The target is an HTH arsR-type domain-containing protein, from a family best known for bacterial repressors that let go of DNA when they sense metal. The site poses a mixed chemical problem. Its center is greasy and rich in aromatic rings, with F80, M81, F84, F88 and F89 along one stretch and I13, M19, I22 and L77 nearby. Around these sit polar and charged residues: D23, S26, Q74, K78, N85 and D92. A binder has to cover the grease while giving the charges suitable partners.

Target: MNYESYAVKLKTITDPKRMKIIDLLSCGEMCACDILVHFDFTQPTLSHHMKILENAGFVEVMKKGKWHHYSLNQDELKVFMTEFNQLFFNSDNCICQKNNV

The binder is a 79-residue minibinder with three helices, and helices 1 and 3 make most of the contacts.

Starting binder: SKENKVIVAFLKAVAAAVDLRDFVRENGGKSKEAKRKKQEAQDALDNFQKAIKAAGGEEEQLKFLKNGKKALKRIMAKQ

Structure prediction before any mutation:
């Protein structure tokens, strides 16, 4: 487990704008144009947030014509959930003393 | 999908728990704002449990989600 990478993932979802993007994508794939109507920021700002979400493993990006389309990365999100549980429940593989949770 | 709703409810609960933890580390746990963030984290955890039930929880899913709930409670209890 890479603790620095996991900490980045935690910081990614504490941003309210990025959480709202994730919530929108829970309903299915969306193009950038459809996501933008829910926000006051510009397309470059959206692209910035989407890059952060993609790098953290929360979203997938597909280019369809001239527009990017986004969806939740279910496989990576399930890995994130498993790693979270391992940090707090499955301490048998803990690299620290077993009282360090 | 219902699976996505469970995943997103989990992410919301994690975000609320981490936000509470960071606030308490910086400002202490006894302020009115800390108590409000604790309530928000509890509400997010409750919504996560509701999302699990709505998805039709199989035994394996229930065990996995109980572990997630326990992890979130540990973060909140330290606050």

Nothing here is measured: the complexes are predicted structures, and a computer model ranks how well each should bind. Each mutant is compared with the parent, meaning the best design so far. A replacement that ranks better joins the parent; any other is dropped.

## Q61W

Binder residue Q61 sits on helix 3, near the target's M81 but with no lasting contact to the target. What happens when this polar side chain becomes a large aromatic one?

Prediction: the mutant ranks better than the parent, so W61 is carried forward. The new ring only grazes M81, while the whole pose shifts and binder L11 gains packing on M19. Some packing by F10, L11 and A15 is lost. A broad nonpolar surface may suit this greasy edge, but with the pose moving, the contacts do not settle the cause.

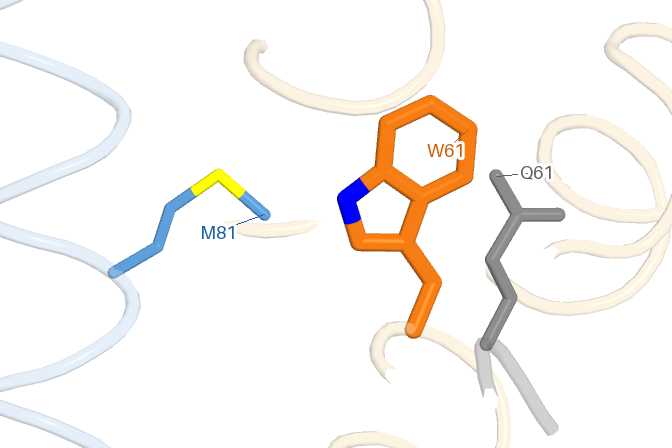
Close-up of Q61W, with the old side chain in gray, the new one in orange and the target's M81 in blue. Here and below, any dashes link polar atoms that lie close in one sampled model; only those that persist from model to model count as bonds in the text.

## F10A

F10, on helix 1 of the binder, packs against the target's M81, F84 and F89. Can the parent, now carrying W61, spare this ring and keep only alanine's methyl group?

Prediction: the replacement is expected to hurt, and F10 stays. A10 keeps no more than a faint touch on M81. Elsewhere, N4 loses its hydrogen bond to Q74, although L11 picks up packing on M81. The likely reason is size: alanine is too small to replace the nonpolar surface that phenylalanine lays over the target's aromatic residues.

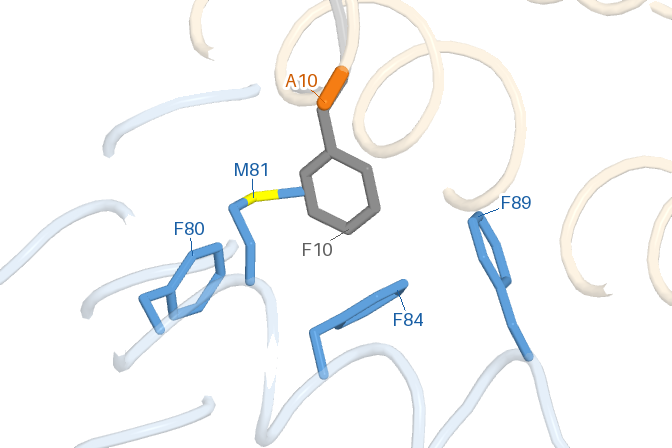
Close-up of F10A, with target residues F80, M81, F84 and F89.

## F64L

On helix 3, binder residue F64 packs on the target's M81, T82 and N85. Does the position need an aromatic ring, or will leucine's branched chain serve?

Prediction: the two designs rank about the same, so the parent keeps F64. L64 still packs on M81 and N85 but gives up T82. Leucine is also nonpolar and fairly large, which probably explains why the exchange costs so little.

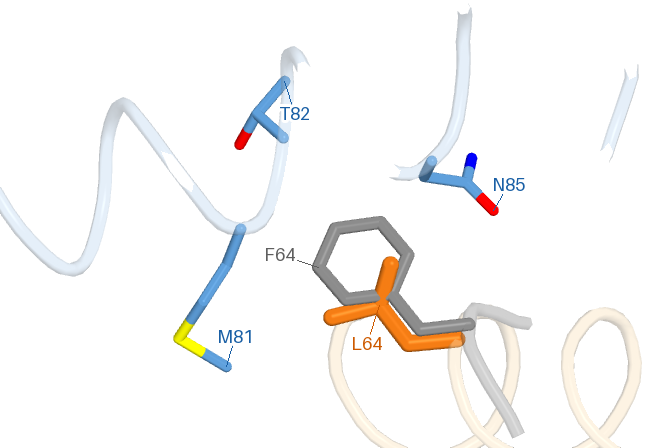
Close-up of F64L, with target residues M81, T82 and N85.

## E3F

E3 lies near the start of helix 1, where it packs on Q74 and forms a salt bridge with K78 of the target. Would a ring in its place find grease to cover?

Prediction: this replacement is predicted to be very harmful, ranking far below the parent, and E3 remains. F3 settles on nothing in the target, and the pose shifts. Contacts from helix 3 to N85 and F89 disappear as well. An uncharged ring cannot pair with K78's positive charge, and that loss is a plausible part of the damage.

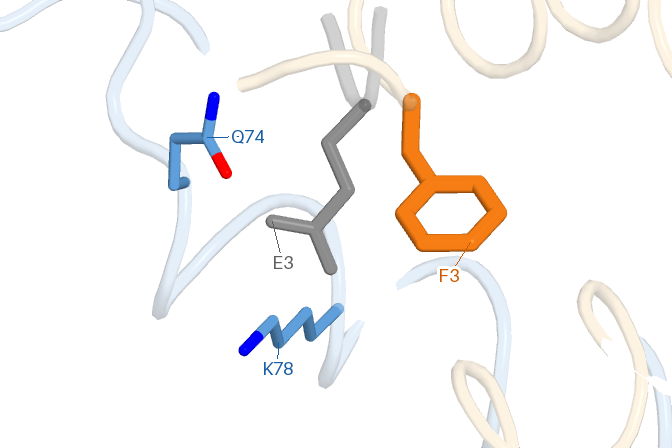
Close-up of E3F, with target residues Q74 and K78.

## Q79S

Q79 is the binder's last residue, in the loop after helix 3, and it has no stable contact with the target. Does shortening it to serine matter?

Prediction: the change looks harmless, with no real difference in rank, and the parent keeps Q79. S79 does not reach the target either. I7 and W61 gain packing on K78, and A71 on F84, but without a clear benefit. A position this far from the interface would be expected to have little influence.

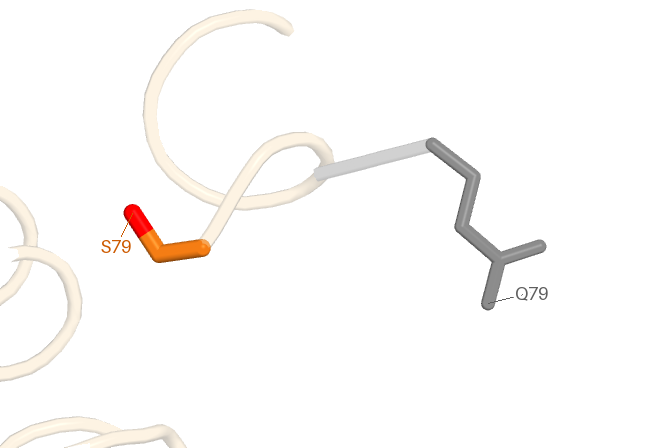
Close-up of Q79S, with the old binder laid onto the new pose and no target residue close enough to be drawn.

## K12R

Binder residue K12, on helix 1, packs on the target's M19 and D23 and forms a salt bridge with D23. Is arginine, the other long and positively charged side chain, any better at this job?

Prediction: neither residue is clearly superior by the score, so K12 stays. R12 repeats the same packing and the same salt bridge. Because the charge is preserved opposite D23, a near tie makes sense.

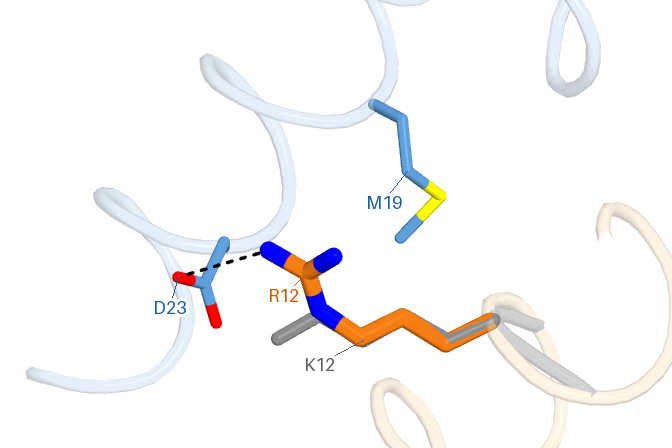
Close-up of K12R, with target residues M19 and D23.

## F64Y

Back at position 64, the parent's F64 packs on M81, T82 and N85. Tyrosine keeps the ring and adds a hydroxyl group. Is that addition useful beside these target residues?

Prediction: the mutant is predicted to improve binding, and Y64 joins the parent. It packs on M81 and N85 and forms a hydrogen bond to T82, while V18 gains packing on F84. The added polar group may help by pairing with T82, though this comparison alone cannot prove it.

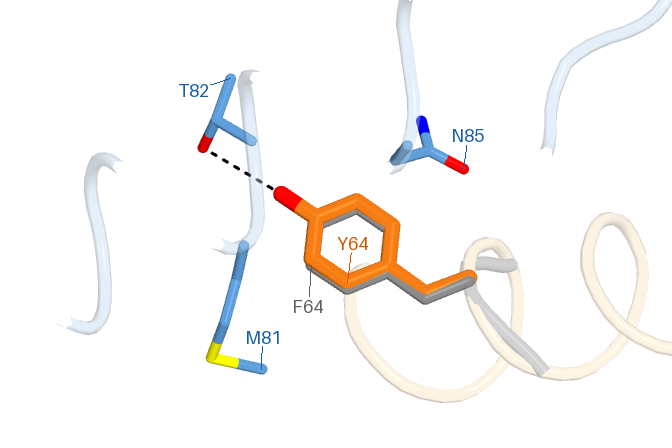
Close-up of F64Y, with target residues M81, T82 and N85.

## I75R

I75 sits near the end of helix 3 and packs on the target's F88. What if this nonpolar residue becomes a long, charged arginine?

Prediction: binding is predicted to be badly impaired, and I75 is kept. R75 makes no lasting contact with the target, and the pose shifts. E3 loses its salt bridge with K78, and F10 loses its packing on F89. A positive charge is a poor substitute for a greasy side chain next to F88, which probably contributes to the drop.

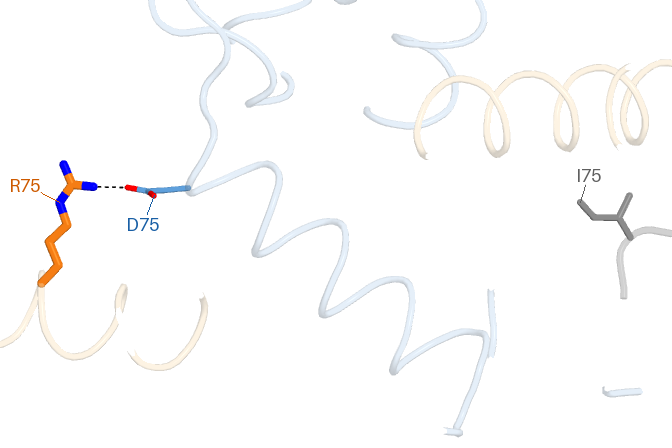
Close-up of I75R, with the old binder laid onto the new pose and target residue D75 drawn.

## R74E

One position earlier on helix 3, R74 uses its side chain to hydrogen-bond to the backbone of the target's F88, and it also packs on S91. Can glutamate, with the opposite charge, take over?

Prediction: it ranks worse than the parent, so R74 stays. The contacts with F88 and S91 are gone, and E74 lies close to D92 of the target. Two negative charges repel each other, a likely reason for the decline.

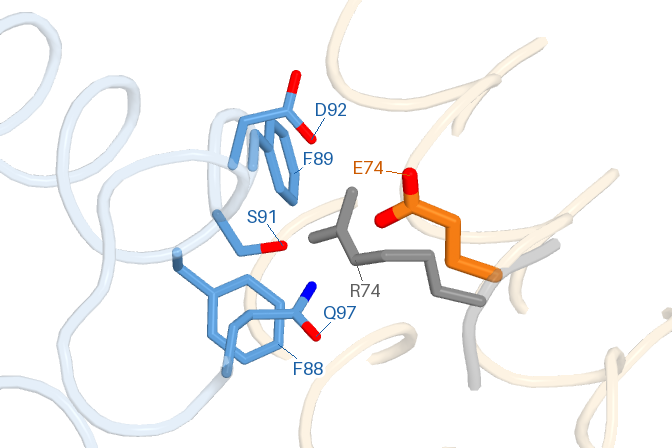
Close-up of R74E, with target residues F88, F89, S91, D92 and Q97.

## L11I

Binder residue L11, on helix 1, packs on the target's M19, I22, L77 and F80. Isoleucine has the same number of carbons in a different shape. Is shape enough to make a difference?

Prediction: yes, the replacement is expected to hurt, and L11 is retained. I11 packs on I13, M19 and F80 but no longer on I22 or L77. I7 and V18 also lose packing, while E3 gains a hydrogen bond to Q74. Since both residues are equally greasy, the fit of the side chain is the more likely issue.

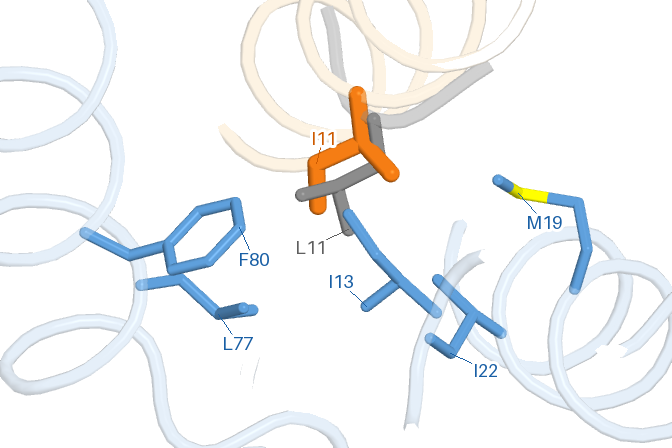
Close-up of L11I, with target residues I13, M19, I22, L77 and F80.

## V6A

V6 is on helix 1 but has no stable contact with the target. Can trimming it to alanine affect binding from there?

Prediction: the mutant is superior by the score, and A6 enters the parent. A6 does not contact the target either. The visible gains are elsewhere: K5 packs on S26, while F48 and W61 pack on M81. These contacts do not explain how a change at position 6 would bring them about, so the cause stays open.

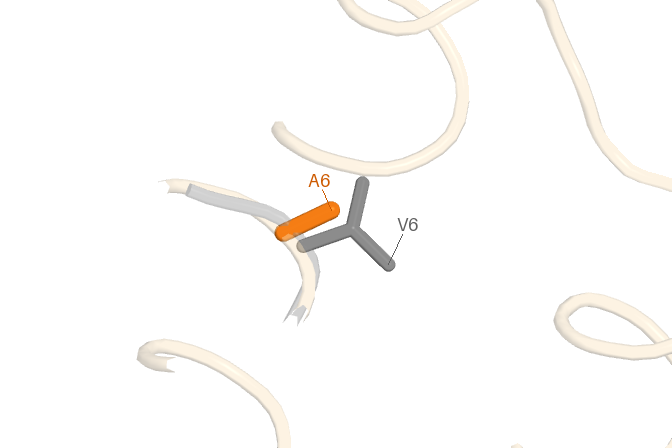
Close-up of V6A, with no target residue close enough to be drawn.

## V14A

V14, further along helix 1, packs on the target's I13, F80 and F84. Does cutting it back to alanine sacrifice useful grease?

Prediction: the smaller residue is predicted to be helpful, and A14 is carried forward. It packs only on F84, while N67 on helix 3 gains packing on N90. Fewer contacts at the position itself go with a better rank, so a small side chain may simply suit the space here.

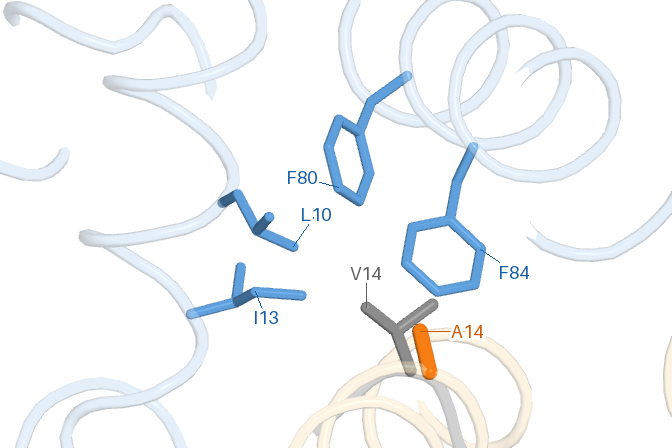
Close-up of V14A, with target residues L10, I13, F80 and F84.

## V8A

V8, also on helix 1, packs on I22, D23 and S26 of the target. Does the same trimming, valine to alanine, work here?

Prediction: it makes little difference to the rank, and the parent keeps V8. A8 just brushes M19, I22, D23 and S26, and K5 loses its hydrogen bond to S26. Alanine is still nonpolar, and the packing given up here seems to be worth little.

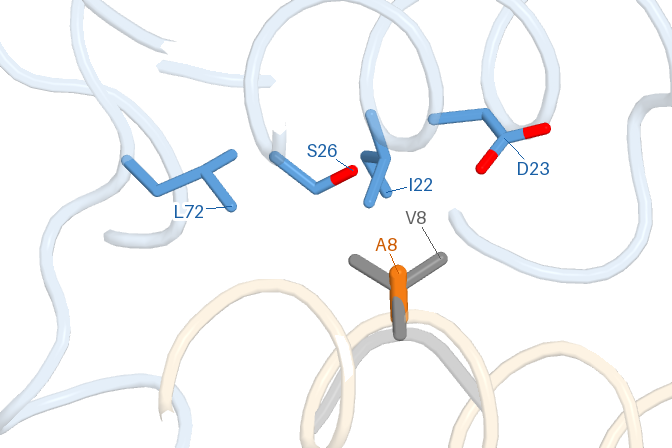
Close-up of V8A, with target residues I22, D23, S26 and L72.

## Y64M

The parent's Y64 packs on M81 and N85 and hydrogen-bonds to T82. Is methionine, flexible and greasy but without a hydroxyl, an adequate stand-in?

Prediction: the swap is close to neutral, and Y64 stays. M64 keeps the packing on M81 and N85 and loses the hydrogen bond to T82. That bond therefore appears not to be essential, which weakens it as the explanation for tyrosine's earlier gain over phenylalanine.

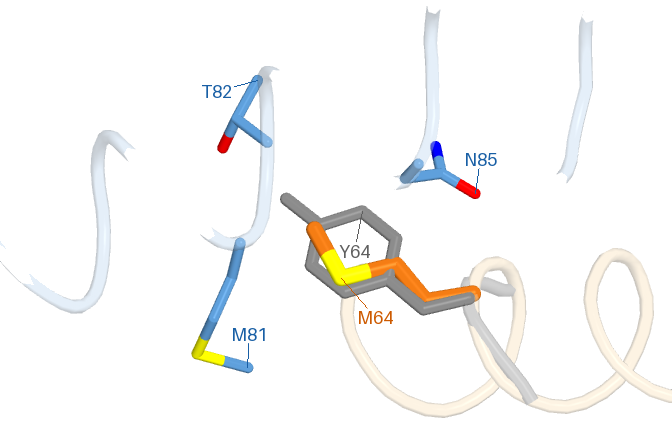
Close-up of Y64M, with target residues M81, T82 and N85.

## A14Y

A14 packs on F84 of the target. With so many aromatic residues nearby, would a large tyrosine at this position add useful contact?

Prediction: the mutant ranks far worse, and A14 is kept. Y14 does pack on more of the target, namely L10, I13, F84 and V101. But the pose shifts, N4 and K5 lose their hydrogen bonds to Q74 and S26, and I7 loses its packing on Q74. Tyrosine is probably too bulky for this spot, in line with the benefit of going from valine to alanine.

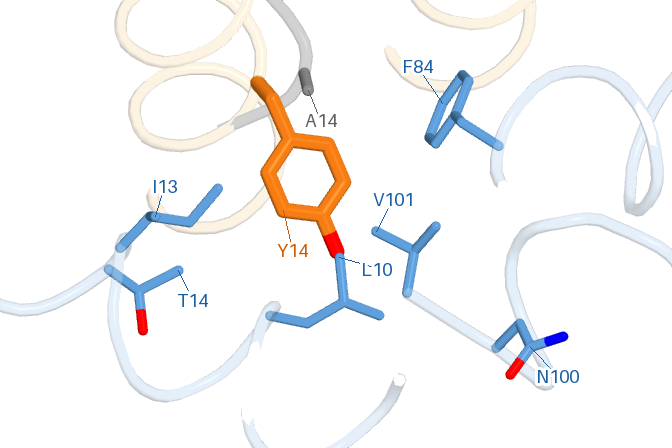
Close-up of A14Y, with target residues L10, I13, T14, F84, N100 and V101.

## K5S

K5, near the start of helix 1, hydrogen-bonds to the target's S26 and packs against it. Does the design depend on this long, charged side chain?

Prediction: apparently not, since serine ranks about level, though K5 remains in the parent. S5 has no stable contact with the target. The interaction with S26 seems to add little, which agrees with the harmless loss of the same hydrogen bond in V8A.

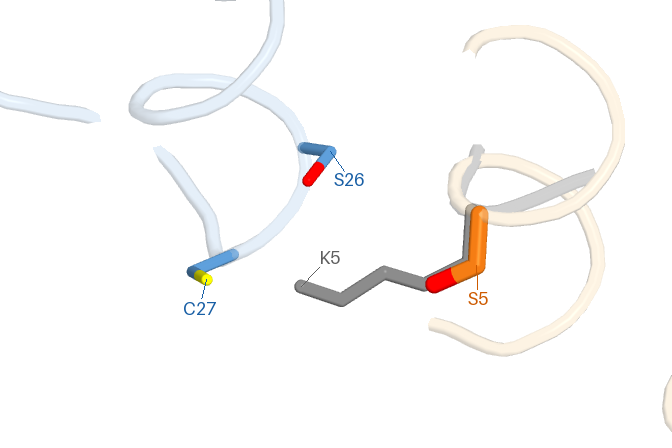
Close-up of K5S, with target residues S26 and C27.

## The final design

The best design carries four replacements, Q61W, F64Y, V6A and V14A, and ranks far better than the starting binder. The model is confident in its predicted interface.

Final binder: SKENKAIVAFLKAAAAAVDLRDFVRENGGKSKEAKRKKQEAQDALDNFQKAIKAAGGEEEWLKYLKNGKKALKRIMAKQ

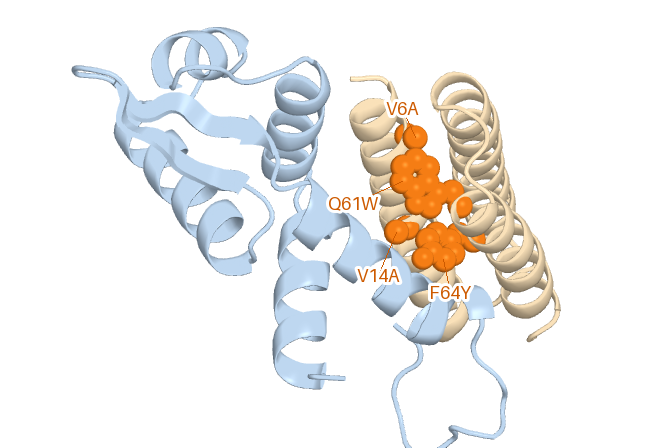
The whole final complex, with the target in pale blue, the binder in pale orange and the side chains that differ from the start shown as orange spheres.

## What this target wants from a binder

The predictions favor a greasy core on helix 1: an aromatic side chain at position 10, over M81, F84 and F89, and leucine rather than isoleucine at 11. On helix 3, position 75 should stay nonpolar beside F88. Position 14 calls for a small residue, as alanine ranks above valine and tyrosine does badly.

Charges should be matched. An acid at position 3 suits K78, and arginine at 74 is favored over glutamate, which comes close to D92. Lysine and arginine do equally well at 12, opposite D23, but no uncharged residue is tried there.

Other positions are more forgiving. Position 64 accepts several large side chains, with tyrosine ranked above phenylalanine but level with methionine. Valine or alanine serves at 8, and lysine or serine at 5. Tryptophan at 61 and alanine at 6 are favored for reasons the contacts leave unclear.

The things to avoid are charge in the greasy core, bulk at position 14, a lost partner for K78 and a negative charge near D92.